# Redesigning a nanobody against a DUF2141 domain-containing protein, one mutant at a time

The target is a DUF2141 domain-containing protein from Bacteroidota.

Target sequence: MKIIHSLFLIIFLSVNGFAQKMIATPIGQPQIVYSENGIIVSSQLTECQNLDRDEKMTYNILTLTNNNNVPATLKMRQDSYYNDKCYTCENDEYTFTFNLGASESKQGSCYGDTNPALSVFHSMKDGYYKEVLTDLKMNIVRLN

Starting nanobody: EVQLVESGGGLVQAGGSLRLSCVASGIRFLSLFFAWYRQPPGNERDWVATIFGDKLRYADSVKGRFTVSRDNAKNTLYLQMNSLEPEDTATYYCWDPPRQIWGQGTLVTVSS

Computed backbone of the complex, before any changes:
Amino acid sequence: MKIIHSLFLIIFLSVNGFAQKMIATPIGQPQIVYSENGIIVSSQLTECQNLDRDEKMTYNILTLTNNNNVPATLKMRQDSYYNDKCYTCENDEYTFTFNLGASESKQGSCYGDTNPALSVFHSMKDGYYKEVLTDLKMNIVRLN
Amino acid sequence: EVQLVESGGGLVQAGGSLRLSCVASGIRFLSLFFAWYRQPPGNERDWVATIFGDKLRYADSVKGRFTVSRDNAKNTLYLQMNSLEPEDTATYYCWDPPRQIWGQGTLVTVSS
Repeated sequence: MKIIHSLFLIIFLSVNGFAQKMIATPIGQPQIVYSENGIIVSSQLTECQNLDRDEKMTYNILTLTNNNNVPATLKMRQDSYYNDKCYTCENDEYTFTFNLGASESKQGSCYGDTNPALSVFHSMKDGYYKEVLTDLKMNIVRLN
Repeated sequence: EVQLVESGGGLVQAGGSLRLSCVASGIRFLSLFFAWYRQPPGNERDWVATIFGDKLRYADSVKGRFTVSRDNAKNTLYLQMNSLEPEDTATYYCWDPPRQIWGQGTLVTVSS
């Protein structure tokens, strides 16, 4: 009971930090998109609504977890495909370094406010951005 | 801290040209796309143009007159504005939709 209340408080404070500008609505279930050597990435398709501009954008919100009992320094490559064309394959700016403690997770957010490298734009319904994410390929190398 | 800073605005006669710049600081280009918006005096912000990877889109009112480009080495987005009309008078903003970041704006005044 006490642990559950503490977890709800943490989640509620995080939502309150964004609630006045933004609504995040999960679409479907999270999917595991990478799982090797105790490093796990899950992806949650999420509709993100910016209330200030009446805009809706869909993101893949990634959760990166070090499920090992020791810290990990990770190099993550993201190859993002929109309408079957890779837009990041030739751009080394989509290779990211993460430092995760034992059992630590990091999670993206709507519009990339936290951990922008874990906040992958998917699509914009009825808007000016017509490209749709059709594949996200990920390679993770442990550096330590 | 990530910031967008617009520059290049000013007073220009109708038919003239201006080039606006938007410099991103605090982060290299992680976003696939940026946009230009403008706010005419006393009106709401209007979409002008979008760059998504190598794809460019323009509002009908500026198509053929305005050109977006970017220089990734300089973290800079450009808006080349040709054949300017008095209706193009506005504060111009660059916008990073993934991060919800607006620049502070640069004023363009087109005199007849």

Every structure and outcome below was computed from predicted interfaces; none has been measured. Residues are numbered sequentially along each chain.

## 1. R28Q and F29R

Both swaps sit in CDR1 of the starting nanobody, the first parent. Together, R28Q and F29R are predicted to destabilize the complex, so the parent stays. In the parent, R28 and F29 only graze the target's E93. The mutant has no reliable modelled pose, so its new contacts can't be read and the cause stays open.

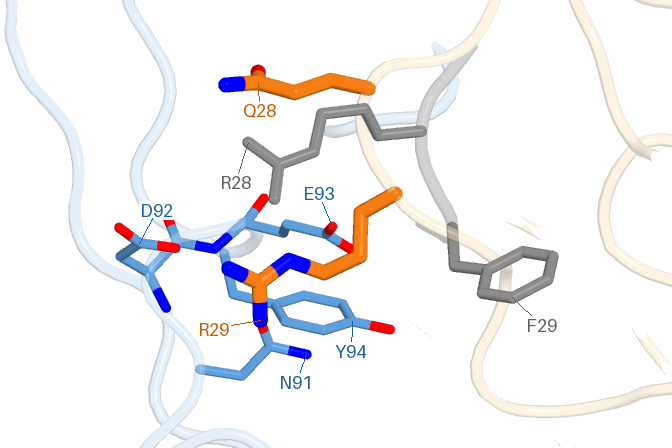
Close-up of R28Q and F29R, laid onto the parent's pose, near target residues N91, D92, E93 and Y94, with old side chains gray, new ones orange and the target blue. These views use one predicted model apiece and draw its polar contacts as dashes; only those that persist from model to model count as bonds in the text.

## 2. F29R

This mutant carries F29R alone, leaving R28 in place. It too is predicted to destabilize the complex, and the parent is kept. An arginine might be expected to suit the target's D92 and E93, since opposite charges attract. Again, though, the model settles on no dependable pose, so the contacts don't explain the result.

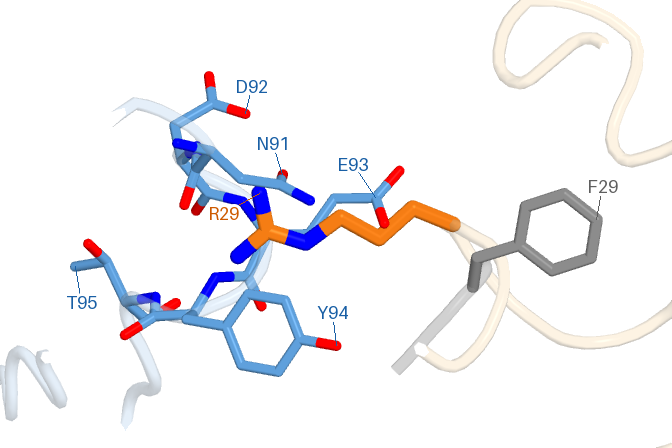
Close-up of F29R, laid onto the parent's pose, with target residues N91 to T95.

## 3. P97G

P97 is in CDR3, where it rests against the target's M57 and Y129. Swapping it for glycine, P97G, is predicted to destabilize the complex, and the parent remains. Glycine has no side chain to fill that space, so lost packing may contribute. With no trustworthy pose for the mutant, that is only a possibility.

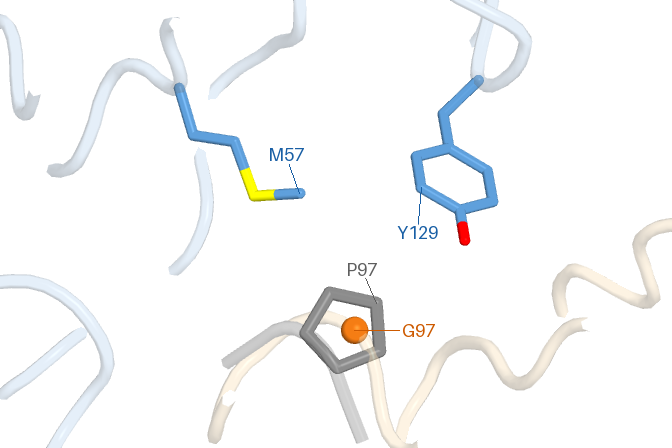
Close-up of P97G beside target residues M57 and Y129.

## 4. K55L, P97G and P98D

P97G returns here with a CDR2 swap, K55L, and a CDR3 neighbor, P98D. The trio is predicted to stabilize the complex and becomes the new parent.

The whole pose shifts. L55 still packs against the target's E131, as K55 did. The backbone of G97 now hydrogen-bonds to Y59, while D98 trades a backbone pairing with G112 for a hydrogen bond to Y94. Elsewhere, F29 now packs on E93 and L32 on Y87, while Q100 loses its contacts with N50. The earlier P97 packing is evidently not essential in this new arrangement, but no mutant shows which swap matters most.

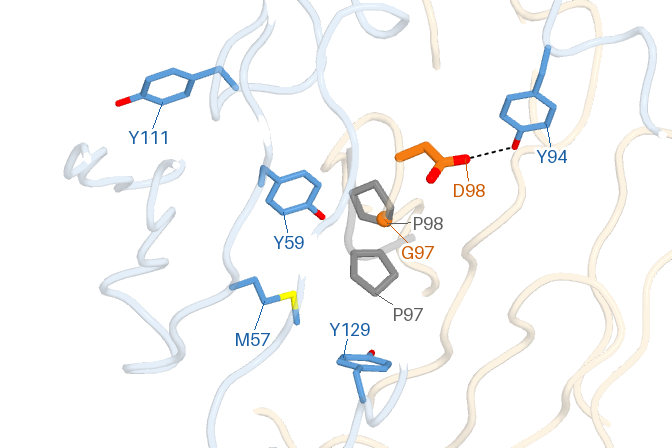
Close-up of P97G and P98D among target residues M57, Y59, Y94, Y111 and Y129.

## 5. F29R

The CDR1 swap F29R is now tried on the shifted parent, where F29 packs on E93. This time it is predicted to stabilize the complex, and it is carried forward.

R29 forms a salt bridge with the target's D92, hydrogen-bonds to the backbone of E90 and packs on N91. Its own backbone also bonds to E93. Nearby, R28 gains a salt bridge with D92. A positive charge plausibly suits this acidic stretch, but the same swap fared differently in the starting design, so its value seems to depend on the pose around it.

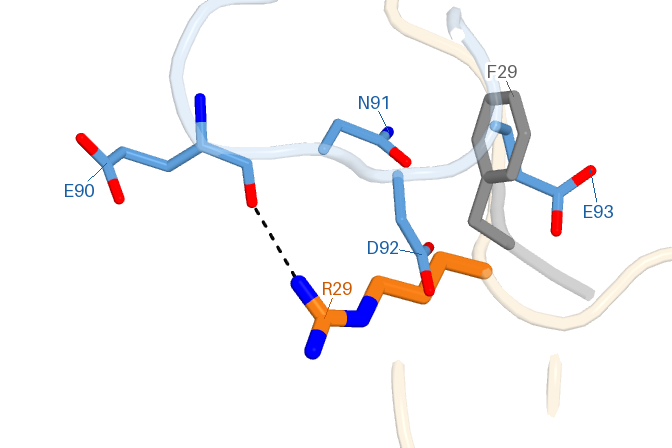
Close-up of F29R near target residues E90, N91, D92 and E93.

## 6. S31L, L32V and F52H

Two CDR1 swaps, S31L and L32V, join F52H in CDR2. The combination is predicted to destabilize the complex, so the parent stands.

In the parent, L32 packs on the target's Y82 and Y87, with a backbone hydrogen bond to Y94. V32 packs on N91 and Y94 instead. F52 covers Y82, Y87, F121 and E131; H52 keeps the two tyrosines and gains Y129, but loses F121 and E131. The smaller, more polar histidine may cover this greasy surface less well, though the three swaps can't be separated.

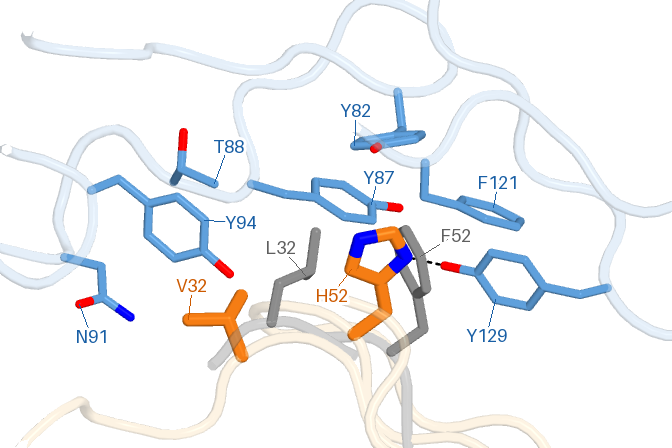
Close-up of L32V and F52H, with target residues Y82, Y87, T88, N91, Y94, F121 and Y129.

## 7. T50I, R57K and R99V

This mutant combines T50I and R57K in CDR2 with R99V in CDR3. It is predicted to destabilize the complex strongly, and the parent is retained.

Before the swaps, T50 packs on the target's Y129, R57 forms a salt bridge with E131, and R99 pairs with E93 while packing on P116. Uncharged V99 cannot keep that salt bridge, which may be part of the cost. No reliable pose emerges, so the contributions of the three swaps remain unresolved.

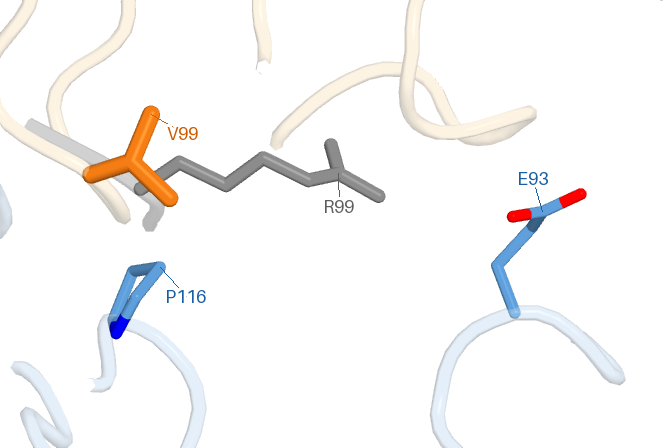
Close-up of R99V near target residues E93 and P116.

## 8. R29Q and D98E

R29Q alters CDR1 and D98E lengthens an acidic side chain in CDR3. The pair is predicted to destabilize the complex; the parent does not change.

Q29 still hydrogen-bonds to the target's N91 and touches E93, but the salt bridge with D92 is gone, as expected for a neutral side chain. E98 keeps the contacts D98 makes with Y94. R99 also loses its salt bridge with E93. Lost charge pairing is a reasonable suspect, although D98E is not tested alone.

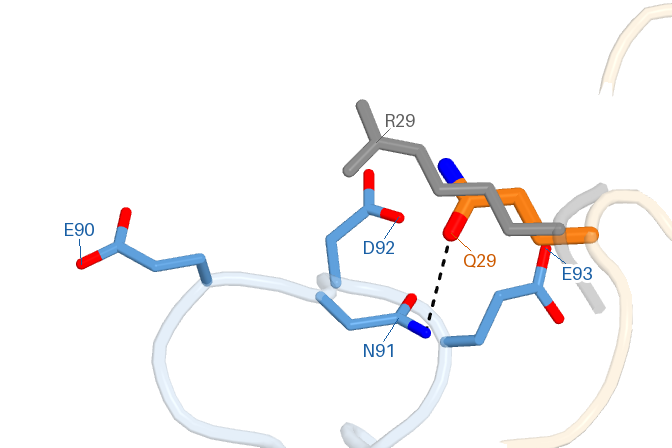
Close-up of R29Q beside target residues E90, N91, D92 and E93.

## 9. L30H, R57Y and R99Y

One swap falls in each loop: L30H in CDR1, R57Y in CDR2 and R99Y in CDR3. Together they are predicted to stabilize the complex, giving a new parent.

H30 hydrogen-bonds to the target's E93 through its side chain, and its backbone reaches E93 and Y94. Y57 gives up the salt bridge with E131 and packs on Y129. Y99 gives up the one with E93, yet still packs on P116 and gains a backbone pairing with D113. Aromatic and polar contacts may compensate for the lost charge pairs, but credit belongs to the group.

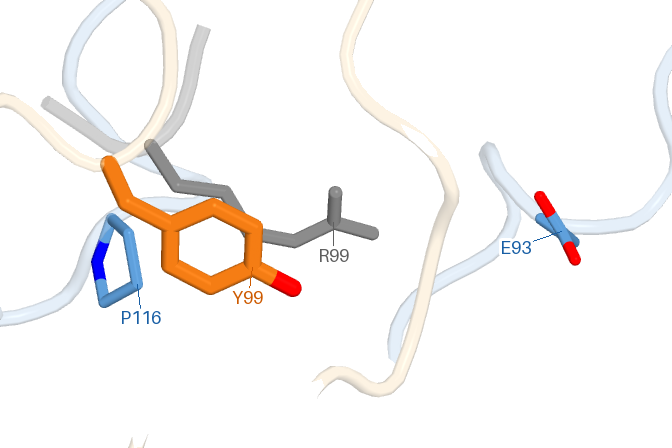
Close-up of R99Y with target residues E93 and P116.

## 10. F52Y, L55H and Q100W

Here F52Y and L55H change CDR2, and Q100W puts a bulky ring in CDR3. A strong destabilization of the complex is predicted, so the parent holds.

In the parent, F52 packs on the target's Y82, Y87, F121 and Y129, and L55 on E131. Q100 packs on Y59 and C110 and hydrogen-bonds to the backbone of S109. Tryptophan's much greater size could be hard to fit at position 100. Without a dependable pose, neither that nor the share of each swap can be checked.

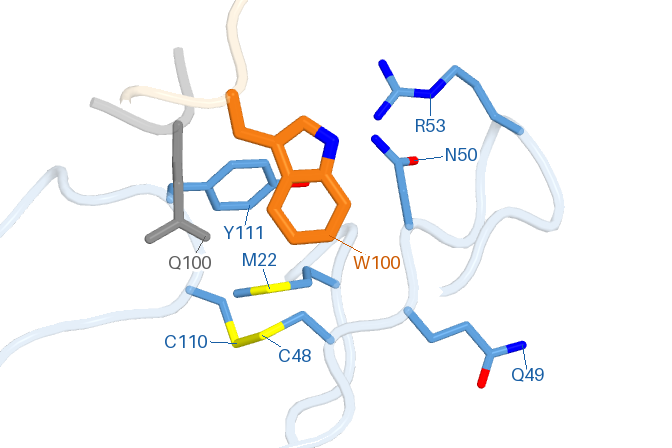
Close-up of Q100W around target residues M22, C48, Q49, N50, R53, C110 and Y111.

## 11. F34L and L55N

F34L lies in CDR1 and L55N in CDR2. With both swaps the complex is predicted to be stabilized, and this mutant becomes the parent.

Neither F34 nor L34 makes a steady contact with the target. At position 55 the change is visible: L55 packs on E131, while N55 hydrogen-bonds to both Y87 and E131. Y57 also gains packing on E131. A polar side chain probably suits these partners better than a greasy one, though F34L could contribute indirectly.

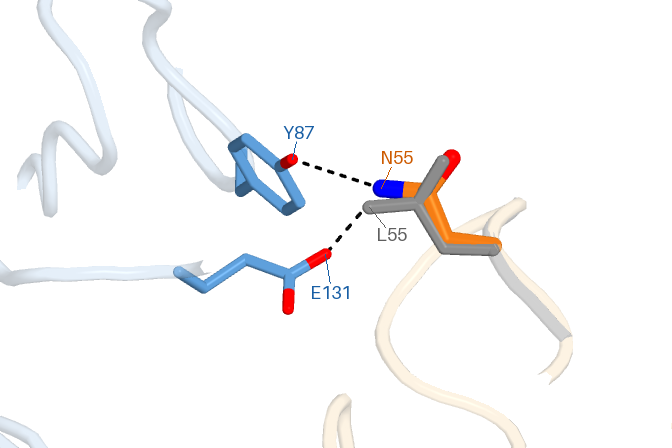
Close-up of L55N near target residues Y87 and E131.

## 12. R28K and F52M

R28K keeps a positive charge in CDR1, while F52M replaces an aromatic ring in CDR2 with a flexible chain. The stability of the complex is predicted to be about unchanged, and the parent is kept.

K28 grazes the target's E93 much as R28 did. M52 still packs on Y82, F121 and E131 but lets go of Y87, and W95 loses its packing on R53. Methionine is large and hydrophobic, which may be why most of the surface stays covered.

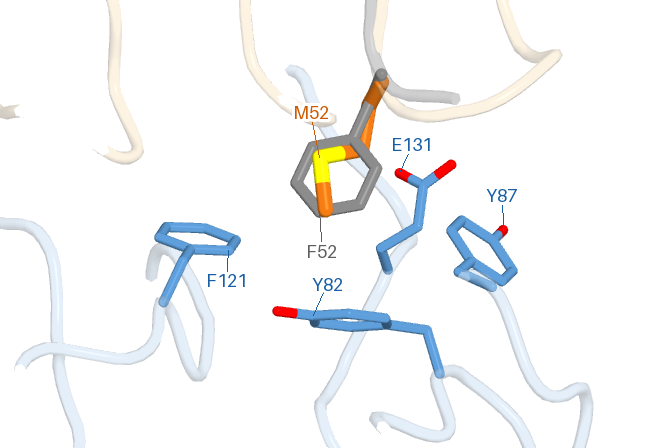
Close-up of F52M among target residues Y82, Y87, F121 and E131.

## 13. D98W

A single CDR3 swap, D98W, replaces a small acid with a large aromatic. It is predicted to destabilize the complex, so the parent remains.

D98 hydrogen-bonds to the target's Y94. W98 packs on Y94 and V120 instead, without that bond. Around it, R29 loses its hydrogen bond to the backbone of P116, and F33 stops packing on M57. The added bulk probably disturbs these neighbors more than its new packing repays.

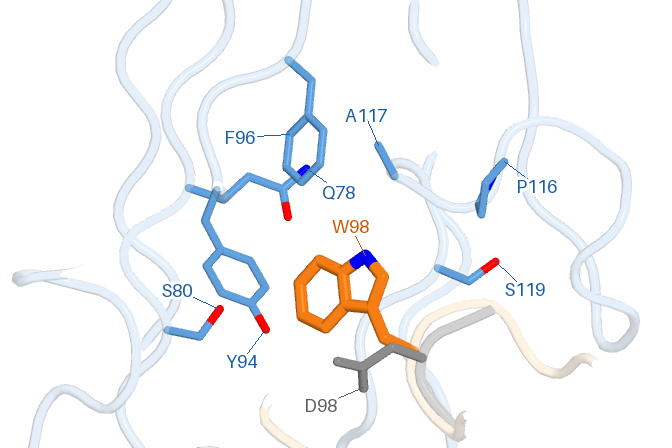
Close-up of D98W near target residues Q78, S80, Y94, F96, P116, A117 and S119.

## 14. L32M, T50V and F52V

L32M is in CDR1; T50V and F52V are in CDR2. The three together are predicted to destabilize the complex strongly, leaving the parent in place.

V52 keeps only E131 of the four target residues F52 packs on, losing Y82, Y87 and F121. V50 still packs on Y129 but no longer hydrogen-bonds to it, and M32 loses its backbone bond to Y94. Valine is probably too small to cover the surface under position 52, though the other swaps may also hurt.

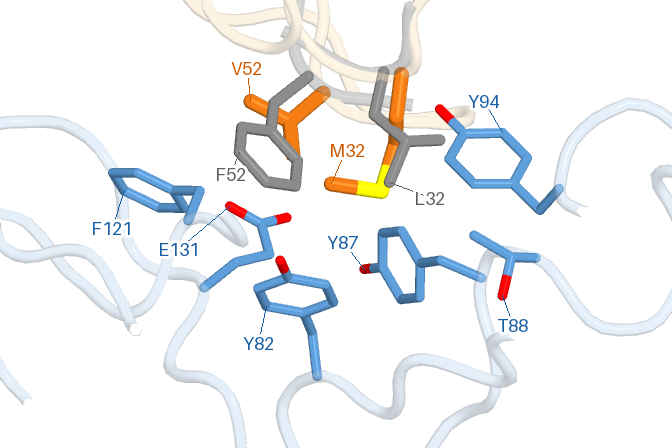
Close-up of L32M and F52V with target residues Y82, Y87, T88, Y94, F121 and E131.

## 15. S31D, F52W and Y99K

This mutant places S31D in CDR1, F52W in CDR2 and Y99K in CDR3. The complex is predicted to be destabilized, and the parent is unchanged.

W52 packs on the same four target residues as F52, and K99 still packs on P116. The losses lie in CDR1: R29 lets go of F96 and the backbone of P116, and the backbone of H30 no longer bonds to E93. D31 adds a negative charge near an already acidic stretch of the target, a plausible but unisolated cause.

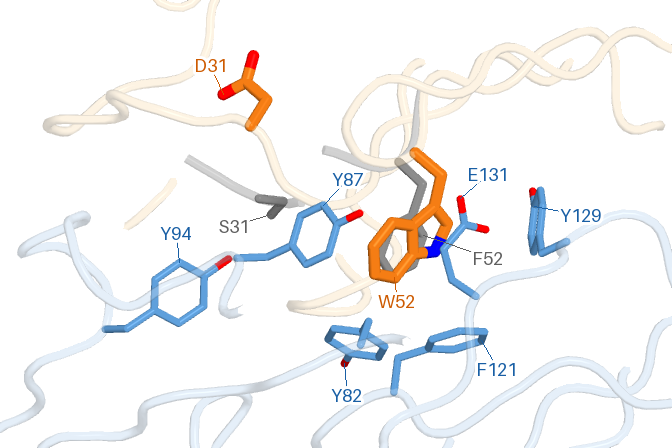
Close-up of S31D and F52W around target residues Y82, Y87, Y94, F121, Y129 and E131.

## 16. H30I, N55K and Y99R

The last mutant changes all three loops, with H30I, N55K and Y99R. It is predicted to destabilize the complex strongly, so the parent is kept.

I30 holds no steady contact, whereas H30 bonds to the target's E93 and Y94. K55 merely grazes Y87 and E131, the two residues N55 hydrogen-bonds to. R99 does form a salt bridge with E93 and still packs on P116, but this evidently doesn't offset the rest. Isoleucine cannot hydrogen-bond through its side chain, a likely part of the loss.

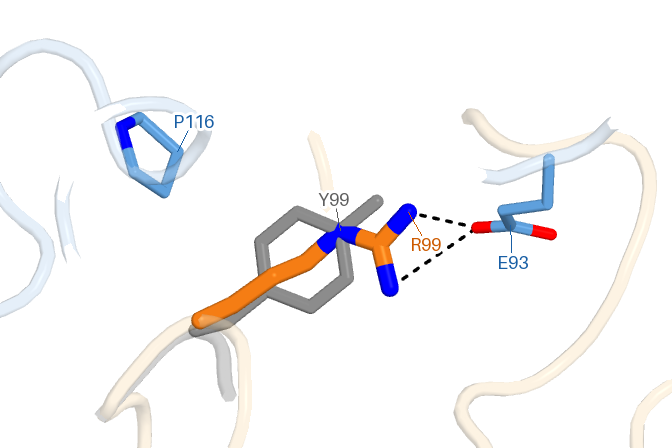
Close-up of Y99R beside target residues E93 and P116.

## The best design

The best design is the mutant from trial 11, predicted to be far more stable in complex than the start. It differs by F29R, L30H, F34L, K55N, R57Y, P97G, P98D and R99Y.

Final nanobody: EVQLVESGGGLVQAGGSLRLSCVASGIRRHSLFLAWYRQPPGNERDWVATIFGDNLYYADSVKGRFTVSRDNAKNTLYLQMNSLEPEDTATYYCWDGDYQIWGQGTLVTVSS

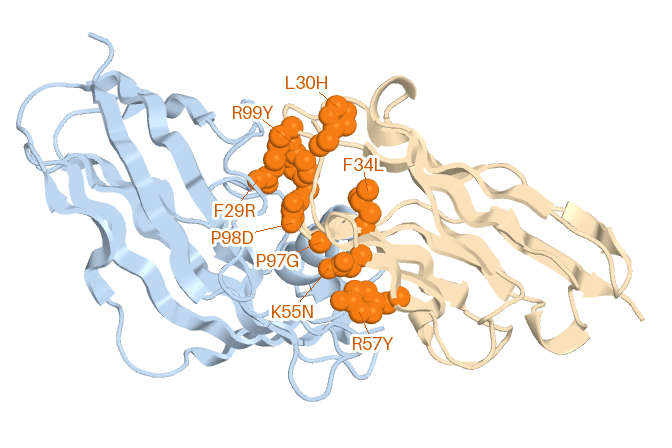
The whole final complex, with the target pale blue, the nanobody pale orange and the side chains that differ from the start shown as orange spheres.

## What this target wants from a binder

In CDR1, the predictions favor arginine at 29 and histidine at 30, facing the target's E93 and Y94. The arginine pays off only after the pose shifts, and the histidine was tested only in company. Leucine at 32 is best left alone: valine and methionine both appear in losing combinations. An added acid at 31 looks risky beside E90, D92 and E93.

In CDR2, position 52 needs a large hydrophobic side chain over Y82, Y87 and F121. Phenylalanine serves well and methionine looks tolerable, while valine probably leaves too much uncovered. Tryptophan keeps the contacts, but its only mutant loses. Threonine at 50, asparagine at 55 and tyrosine at 57 complete the favored set around Y87, Y129 and E131.

In CDR3, glycine at 97 works alongside aspartate at 98, not alone in the starting design. Aspartate's hydrogen bond to Y94 is worth keeping, since tryptophan there is unfavorable by itself. Tyrosine at 99 packs on P116; lysine and arginine can do so too, but only within losing mutants. Glutamine at 100 is the safer choice over a bulky tryptophan.

Overall, the predictions favor polar or positive groups toward the acidic stretch, a broad hydrophobic side chain at 52, and caution with bulk in CDR3.